# Mutations at a two-helix minibinder interface on a bacterial DUF1330 domain

The target is a DUF1330 domain-containing protein from Maritimibacter. The binder is a 69-residue minibinder built from two helices.

Target sequence: MGYEIEMRLWVRPGEDAGFQDYGSRTVAIMARHGARLLDVARPDAVNGPQEILRLRFPSQEAFGAYREDPALAALSDLRARVVKKTEVTA

Starting binder sequence: MAEEVLREVERRLRELNREKVRAMIKYHLETVIGGVTAEELDALVDYLSRRVRAESEKILREAARALRQ

Computed backbone of the complex, before any changes:
Amino acid sequence: MGYEIEMRLWVRPGEDAGFQDYGSRTVAIMARHGARLLDVARPDAVNGPQEILRLRFPSQEAFGAYREDPALAALSDLRARVVKKTEVTA
Amino acid sequence: MAEEVLREVERRLRELNREKVRAMIKYHLETVIGGVTAEELDALVDYLSRRVRAESEKILREAARALRQ
Repeated sequence: MGYEIEMRLWVRPGEDAGFQDYGSRTVAIMARHGARLLDVARPDAVNGPQEILRLRFPSQEAFGAYREDPALAALSDLRARVVKKTEVTA
Repeated sequence: MAEEVLREVERRLRELNREKVRAMIKYHLETVIGGVTAEELDALVDYLSRRVRAESEKILREAARALRQ
């Protein structure tokens, strides 16, 4: 039941602390939309993501609402500074 | 010998992990003014704890590789 996704995040060099701040803020926003965290991995591959989140939203609609949340948009400058790339799969 | 060193590193990391998670939560609460619900707090604690644990495990693996040289 629910809508499970995996988020793979590449972090810009030297921005680990800022990325933690970004991650903390986005997890709080996801929680407002009913998301539950299933796993956090921090691989050490050279060209791979620095963090992989597995999450479950109550529905695809809830994930969509999260994506459209103005609180998430308010983080766009922080995101641009710390995140190099994001891949989302369901 | 290598196992004993790794166990001591793990013990110290567990102590540091608790302190680090507490500091991270405090920092986040101080920067998120007026808005943390119980659900948001639970999510933050879960995320930061899992993140710190994942990083500690990586450090332990690196230490194990170094001890084999």

Nothing here is measured: the structures are computed, and each reported effect rests on how a structure prediction model rates the interface.

## The site

The binder lies against target helix residues 16 to 32 and the strand and loop residues 37 to 44, with Glu51 and Leu53 alongside. The surface is mixed. Val27, Leu37, Val40 and Leu53 of the target are greasy, while Arg32, Arg42 and Glu51 are charged. Helix 2 of the binder makes most of the starting contacts. Its Tyr47 covers the greasy patch, Glu40 pairs with target Arg32, and Glu55 pairs with target Arg42.

Each variant is compared with the best design so far, and its mutations are carried forward only if computed binding goes up.

## Y47N

This variant replaces the binder's central tyrosine on helix 2 with asparagine. Computed binding goes down sharply. Tyr47 touches target Gly23, Ser24, Val27, Leu37, Val40, Glu51 and Leu53, and hydrogen-bonds to Glu51. With Asn47 the model cannot place the binder confidently, so no new contacts can be read. The likely reason is the loss of a large aromatic side chain from a greasy patch.

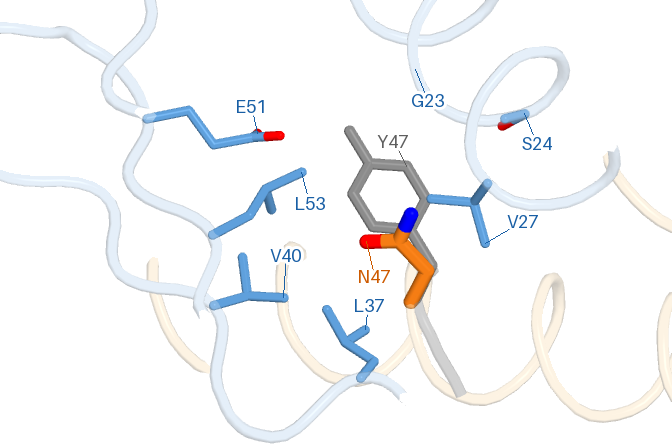
Close-up of Y47N laid onto the earlier design's pose, with the old side chain gray, the new one orange, and target residues Gly23, Ser24, Val27, Leu37, Val40, Glu51 and Leu53 blue. The close-ups each come from a single predicted structure, whose polar contacts are dashed; a bond that most other predictions lack is treated as absent in the text.

## E40Q

Near the start of helix 2, glutamate 40 becomes glutamine. Computed binding falls steeply. Glu40 lies against target Ala28 and Arg32 and forms a salt bridge with Arg32. Glutamine is almost the same size but neutral, so the missing charge is the probable cause. The binder's placement is again uncertain.

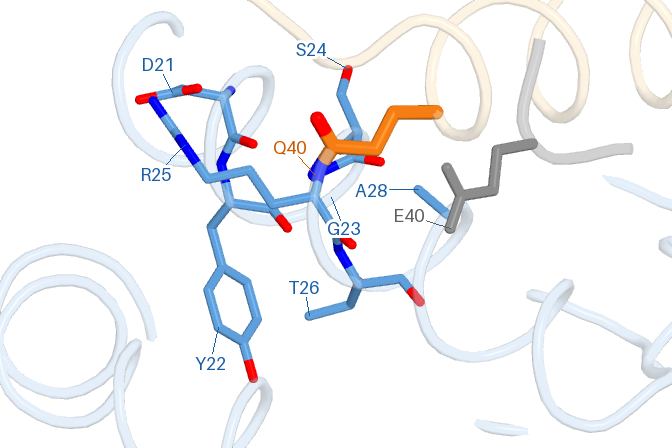
Close-up of E40Q laid onto the earlier design's pose, with target residues including Asp21, Ser24, Arg25 and Ala28.

## T31S

Here threonine 31 on helix 1 loses one methyl group. Computed binding goes down, though not drastically. Neither Thr31 nor Ser31 has a steady contact with the target. Two contacts disappear elsewhere, Met24 with target Gln20 and Glu55 with target Arg42, but nothing at position 31 explains why.

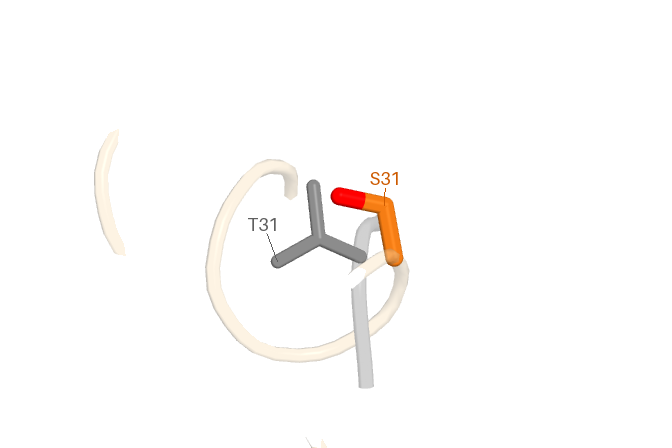
Close-up of T31S, with the old binder laid onto the new pose and no target residue near enough to be drawn.

## E55Y

Glutamate 55, late in helix 2, is exchanged for tyrosine. The result is a large drop in computed binding. Glu55 packs against target Arg42 and forms a salt bridge with it. Tyrosine has no negative charge to offer that arginine, which may account for the drop. No reliable pose remains to show where Tyr55 goes.

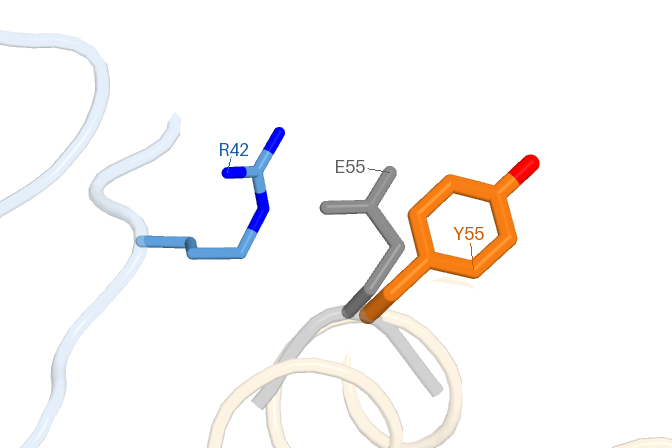
Close-up of E55Y beside target Arg42.

## E40D with R61K

Two charge-preserving mutations are made together, aspartate at 40 and lysine at 61. Computed binding goes down, by a moderate step. Asp40 keeps the salt bridge with target Arg32 and the contact with Ala28, but no longer packs against Arg32; its shorter side chain may be why. Residue 61 has no steady target contact in either form. Because the pair is tested together, the decline cannot be assigned to either one.

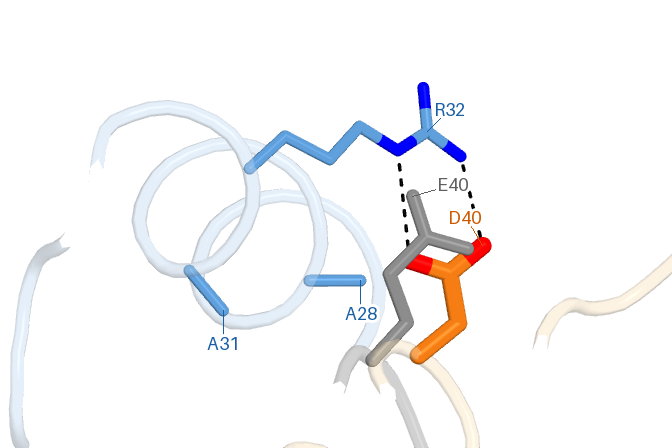
Close-up of E40D with target residues Ala28, Ala31 and Arg32.

## E40Q with Y47W

This variant combines glutamine at 40 with tryptophan at 47. Computed binding drops a long way. Glutamine at 40 gives a similarly large loss alone, so the pair says little about tryptophan. The salt bridge to target Arg32 and the hydrogen bond to Glu51 both belong to the replaced side chains, and the model offers no trustworthy new arrangement.

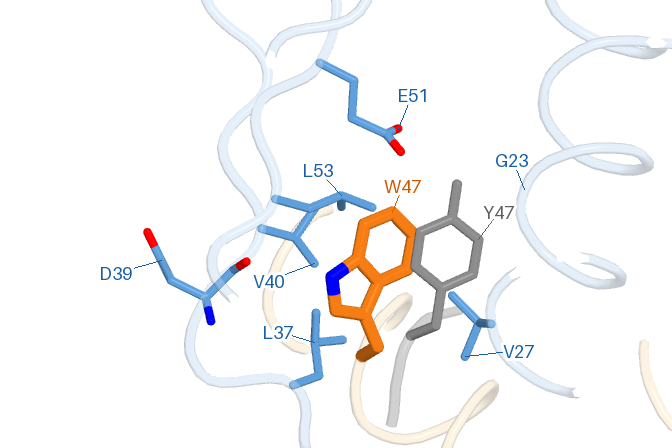
Close-up of Y47W laid onto the earlier design's pose, with target residues including Val27, Leu37, Val40, Glu51 and Leu53.

## E55A

Glutamate 55 is cut back to alanine. Computed binding goes down sharply. Alanine can neither pair with target Arg42 nor cover much of it, and the binder's position becomes uncertain. Alanine and tyrosine differ greatly in size but both lack the negative charge, which points to charge as the feature that matters.

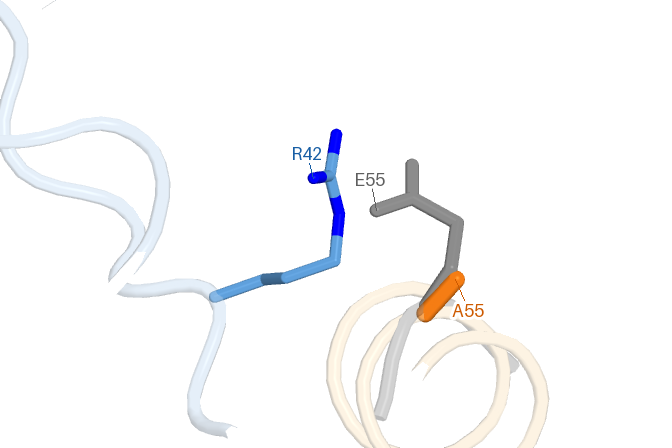
Close-up of E55A beside target Arg42.

## A2Q with L44A

Alanine 2 on helix 1 becomes glutamine, and leucine 44 on helix 2 becomes alanine. Computed binding goes up, and this variant becomes the best design so far. Residue 2 has no steady target contact before or after, while residue 44 touches target Ser24 in both forms. The gains lie on helix 1: the His28 backbone hydrogen-bonds to target Arg25, Leu29 packs against Arg25, and Val32 reaches Leu75. Met24 loses Gln20. A smaller residue at 44 may let the binder settle differently, but the two mutations are not separated.

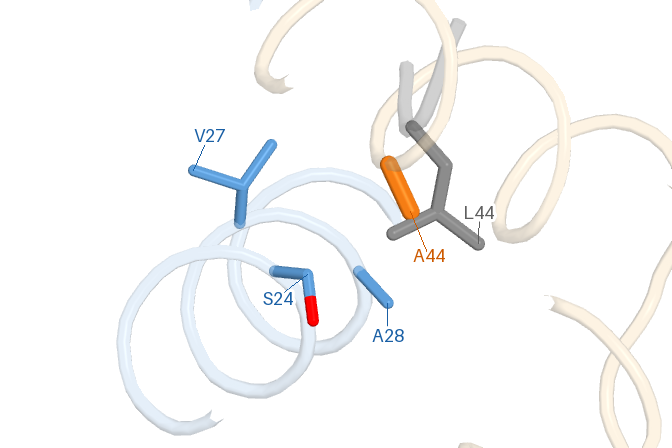
Close-up of L44A with target residues Ser24, Val27 and Ala28.

## Y47F

Phenylalanine at 47 keeps the aromatic ring and removes only the hydroxyl. Computed binding suffers a large loss. Tyr47 hydrogen-bonds to target Glu51, and phenylalanine cannot, which is the simplest explanation. The model no longer settles on a pose, so the fate of the greasy contacts is unknown. The ring alone does not appear to be enough.

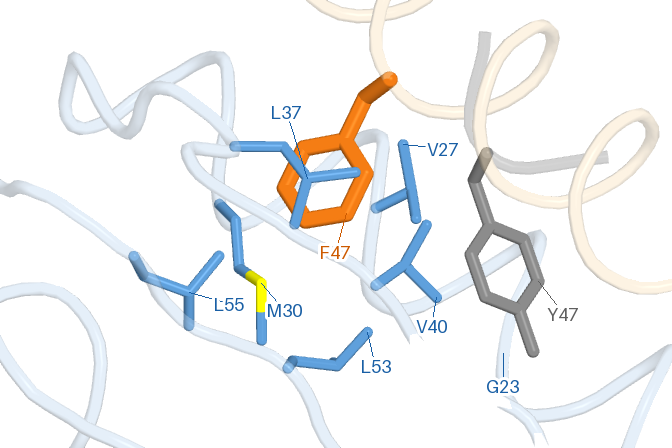
Close-up of Y47F with target residues including Val27, Met30, Leu37, Val40 and Leu53.

## Y47I with R50Y

Isoleucine at 47 joins tyrosine at 50, one helical turn further along. Computed binding plunges. Tyr47 loses its ring and hydroxyl, while Arg50 loses a positive charge that sits near target Leu37 and Val40, along with its hydrogen bond to the backbone of Leu38. The binder is not placed confidently, and the share of each mutation is unknown.

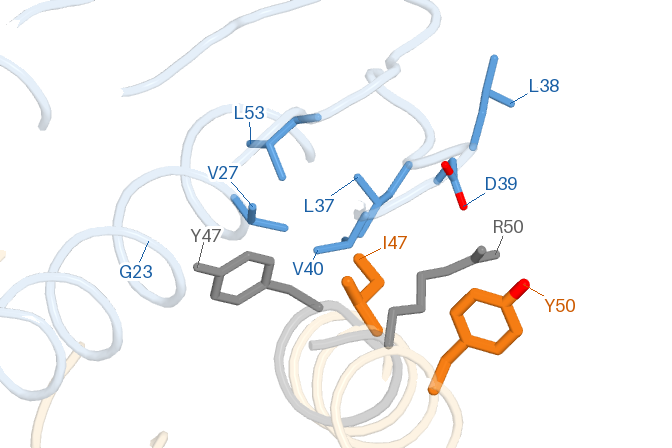
Close-up of Y47I and R50Y laid onto the earlier design's pose, with target residues including Val27, Leu37, Leu38, Asp39 and Val40.

## R50K

Arginine 50 becomes lysine, so the positive charge stays. Computed binding is essentially unchanged, and the best design so far keeps Arg50. Lys50 still packs against target Leu37 and Val40 and adds Asp39, but the hydrogen bond to the Leu38 backbone is gone. Ala54 gains Ala41, whereas helix 1 loses contacts to Arg25, Ala71 and Leu75. The retained charge may help explain the level result.

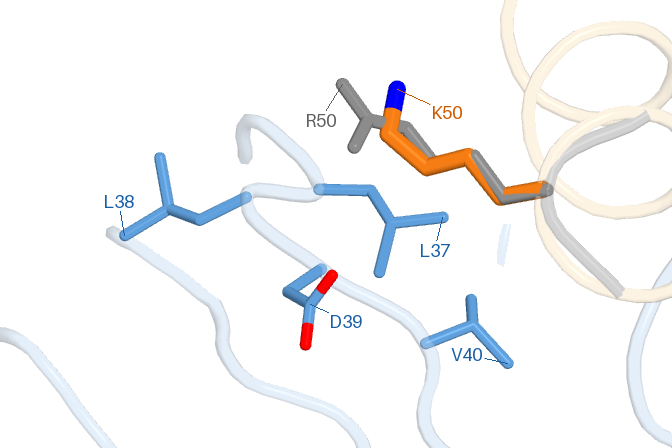
Close-up of R50K with target residues Leu37, Leu38, Asp39 and Val40.

## I33W with E55I

Tryptophan replaces isoleucine 33 at the end of helix 1, and isoleucine replaces glutamate 55. Computed binding stays about level, so neither mutation is carried forward. Trp33 exchanges target Ile29 and Ala71 for Arg25 and Ala28. Ile55 still packs against Arg42 but cannot form the salt bridge. One change may offset the other; this pair cannot show whether it does.

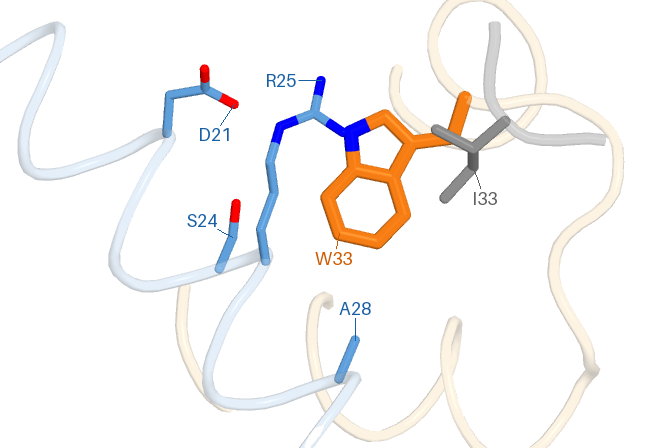
Close-up of I33W, with the old binder laid onto the new pose and target residues Asp21, Ser24, Arg25 and Ala28.

## A44L with E55L

Leucine returns at 44 while glutamate 55 also becomes leucine. Computed binding takes a heavy fall. Ala44 touches target Ser24, and Glu55 holds Arg42 through packing and a salt bridge. Leucine at 55 gives up the charge, a plausible contributor, but the larger residue at 44 is changed too. No dependable pose is available to separate them.

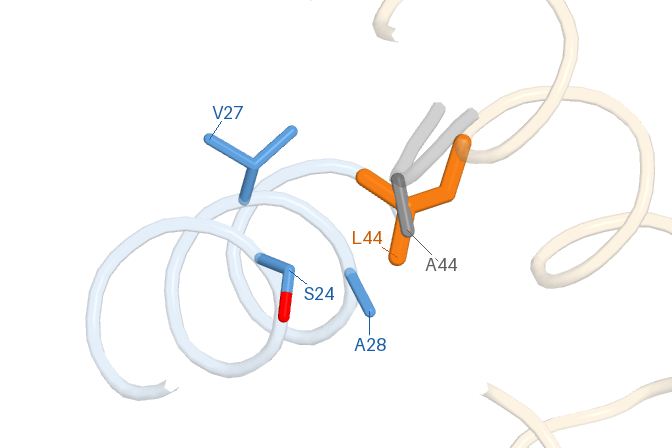
Close-up of A44L laid onto the earlier design's pose, with target residues Ser24, Val27 and Ala28.

## A54I

Alanine 54, on helix 2 next to Glu55, becomes isoleucine. Computed binding goes up, and the mutation joins the best design so far. Ala54 packs only against target Arg42; Ile54 also reaches Val40. The larger greasy side chain probably suits that valine. His28 now hydrogen-bonds through its side chain to target Asp21 and Arg25. Some contacts are lost: Ile33 with Ala71, Tyr47 with Val40, and Arg50 with Leu37.

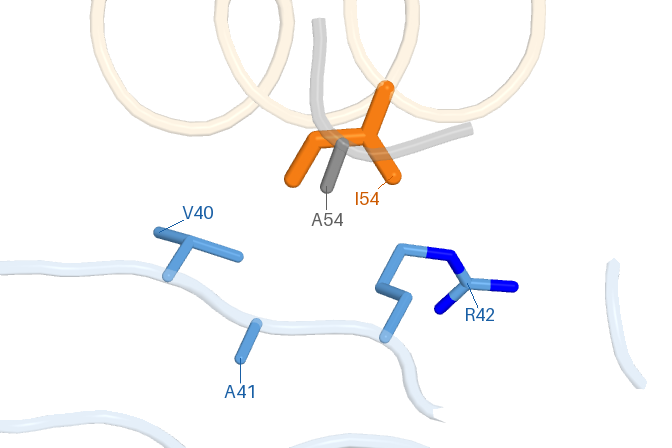
Close-up of A54I with target residues Val40, Ala41 and Arg42.

## E40L

Glutamate 40 becomes leucine, similar in bulk but uncharged. Computed binding drops severely. Leu40 packs against the same target residues as Glu40 does, Ala28, Ala31 and Arg32, yet the salt bridge to Arg32 is gone. With the packing preserved, the lost charge is the likeliest reason. Leu29 and the His28 backbone also lose contacts on helix 1.

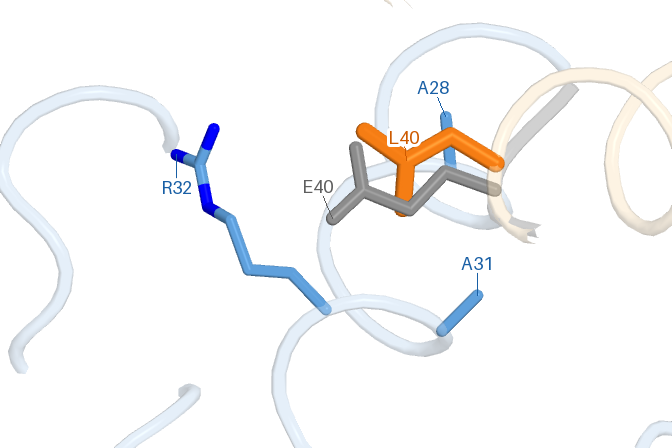
Close-up of E40L with target residues Ala28, Ala31 and Arg32.

## L6M with R50F

Methionine at 6 is paired with phenylalanine at 50. Computed binding falls far. Residue 6 has no steady target contact in either form. Arg50 hydrogen-bonds to the backbone of target Leu37 and Leu38; Phe50 packs against Leu37, Asp39 and Val40 without those bonds. His28 loses its contacts with Arg25. The loss of positive charge at 50 is a reasonable suspect, but this pair does not isolate it.

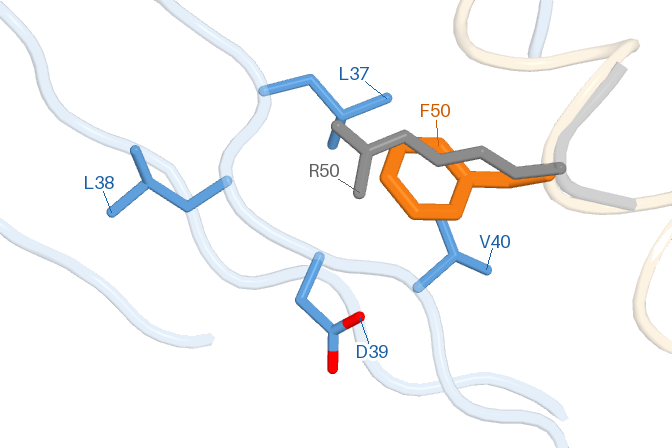
Close-up of R50F, from the variant with L6M, showing target residues Leu37, Leu38, Asp39 and Val40.

## R50F

The phenylalanine at 50 now stands alone. Computed binding again goes down sharply, so this mutation is enough to cause a large loss without L6M. Phe50 makes the same greasy contacts as before, and the His28 contacts with target Arg25 vanish once more. More packing does not compensate here, probably because the positive charge is missing.

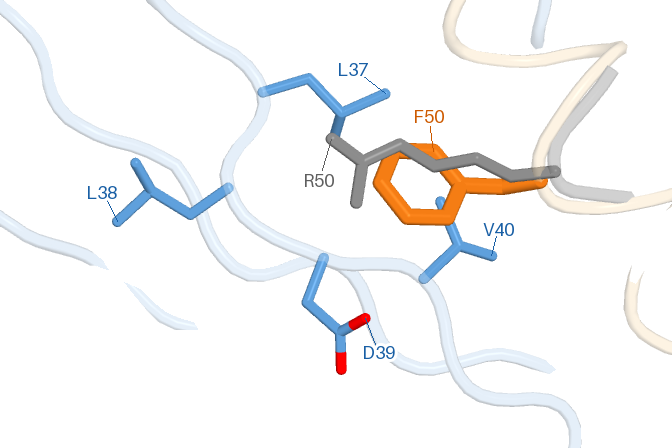
Close-up of R50F alone, with target residues Leu37, Leu38, Asp39 and Val40.

## I33W with Y47V

Tryptophan at 33 is combined with valine at 47. Computed binding collapses. Ile33 packs against target Ile29 and Leu75, and Tyr47 covers the greasy patch and bonds to Glu51. Valine has neither ring nor hydroxyl, a likely contributor, though the pair is not resolved and its pose is unreliable.

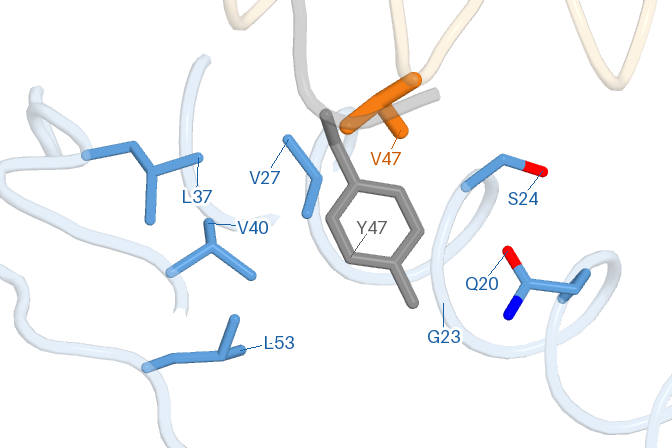
Close-up of Y47V, from the variant with I33W, showing target residues including Ser24, Val27, Leu37, Val40 and Leu53.

## G34Y with Y47V

Glycine 34, in the loop between the helices, becomes tyrosine alongside the same valine at 47. Computed binding is again much lower. Gly34 only grazes target Arg32, so little contact is at stake there, while Tyr47 has much to lose. Still, the two effects are not separated, and the model finds no secure pose.

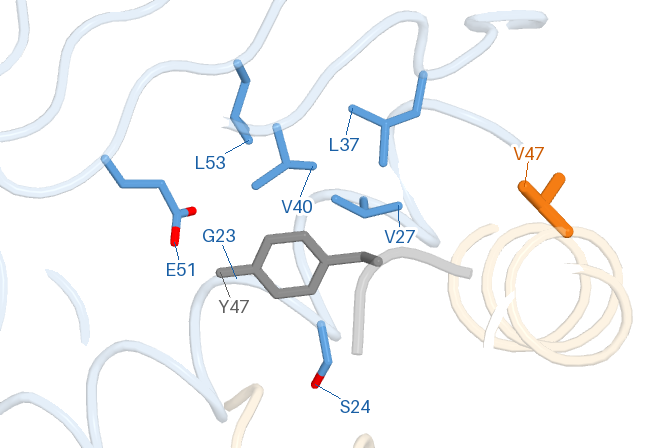
Close-up of Y47V, from the variant with G34Y, laid onto the earlier design's pose with target residues including Val27, Leu37, Val40, Glu51 and Leu53.

## The final design

The best design overall carries A2Q, L44A and A54I, and its computed binding is far above that of the starting binder.

Final binder sequence: MQEEVLREVERRLRELNREKVRAMIKYHLETVIGGVTAEELDAAVDYLSRRVRIESEKILREAARALRQ

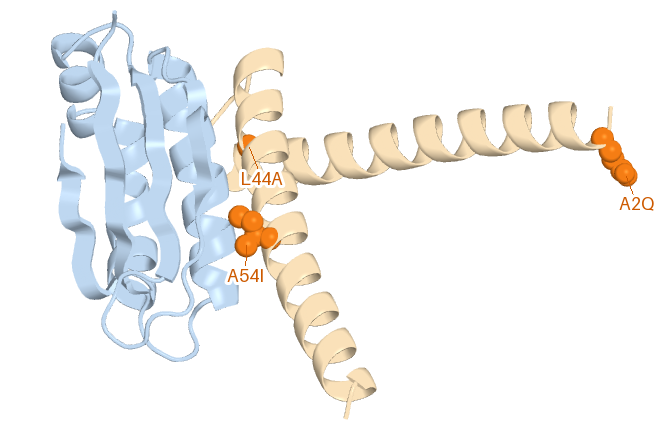
The whole final complex, with the target pale blue, the binder pale orange, and the side chains that differ from the start shown as orange spheres.

## What this target wants from a binder

The predictions favor a tyrosine at 47, with its ring on target Val27, Leu37 and Leu53 and its hydroxyl available to Glu51. Asparagine and phenylalanine each fail alone in the model, so both features seem to count.

Position 40 calls for a negative charge facing target Arg32. Glutamine and leucine each cost a great deal, and aspartate, tested only with R61K, costs less.

Position 55 favors glutamate against target Arg42. Alanine and tyrosine are both poor replacements. Isoleucine holds level only alongside I33W, so that case remains open.

Position 50 wants a positive charge: lysine matches arginine, while phenylalanine does not, despite good packing.

At 54, a larger greasy side chain that reaches target Val40 is favored. Alanine at 44 looks favorable, but it was only tested together with other mutations.

The main thing to avoid is trading a charged or hydrogen-bonding side chain for greasy bulk at 40, 47 or 50. Positions without target contact are not automatically free to change either, as T31S shows.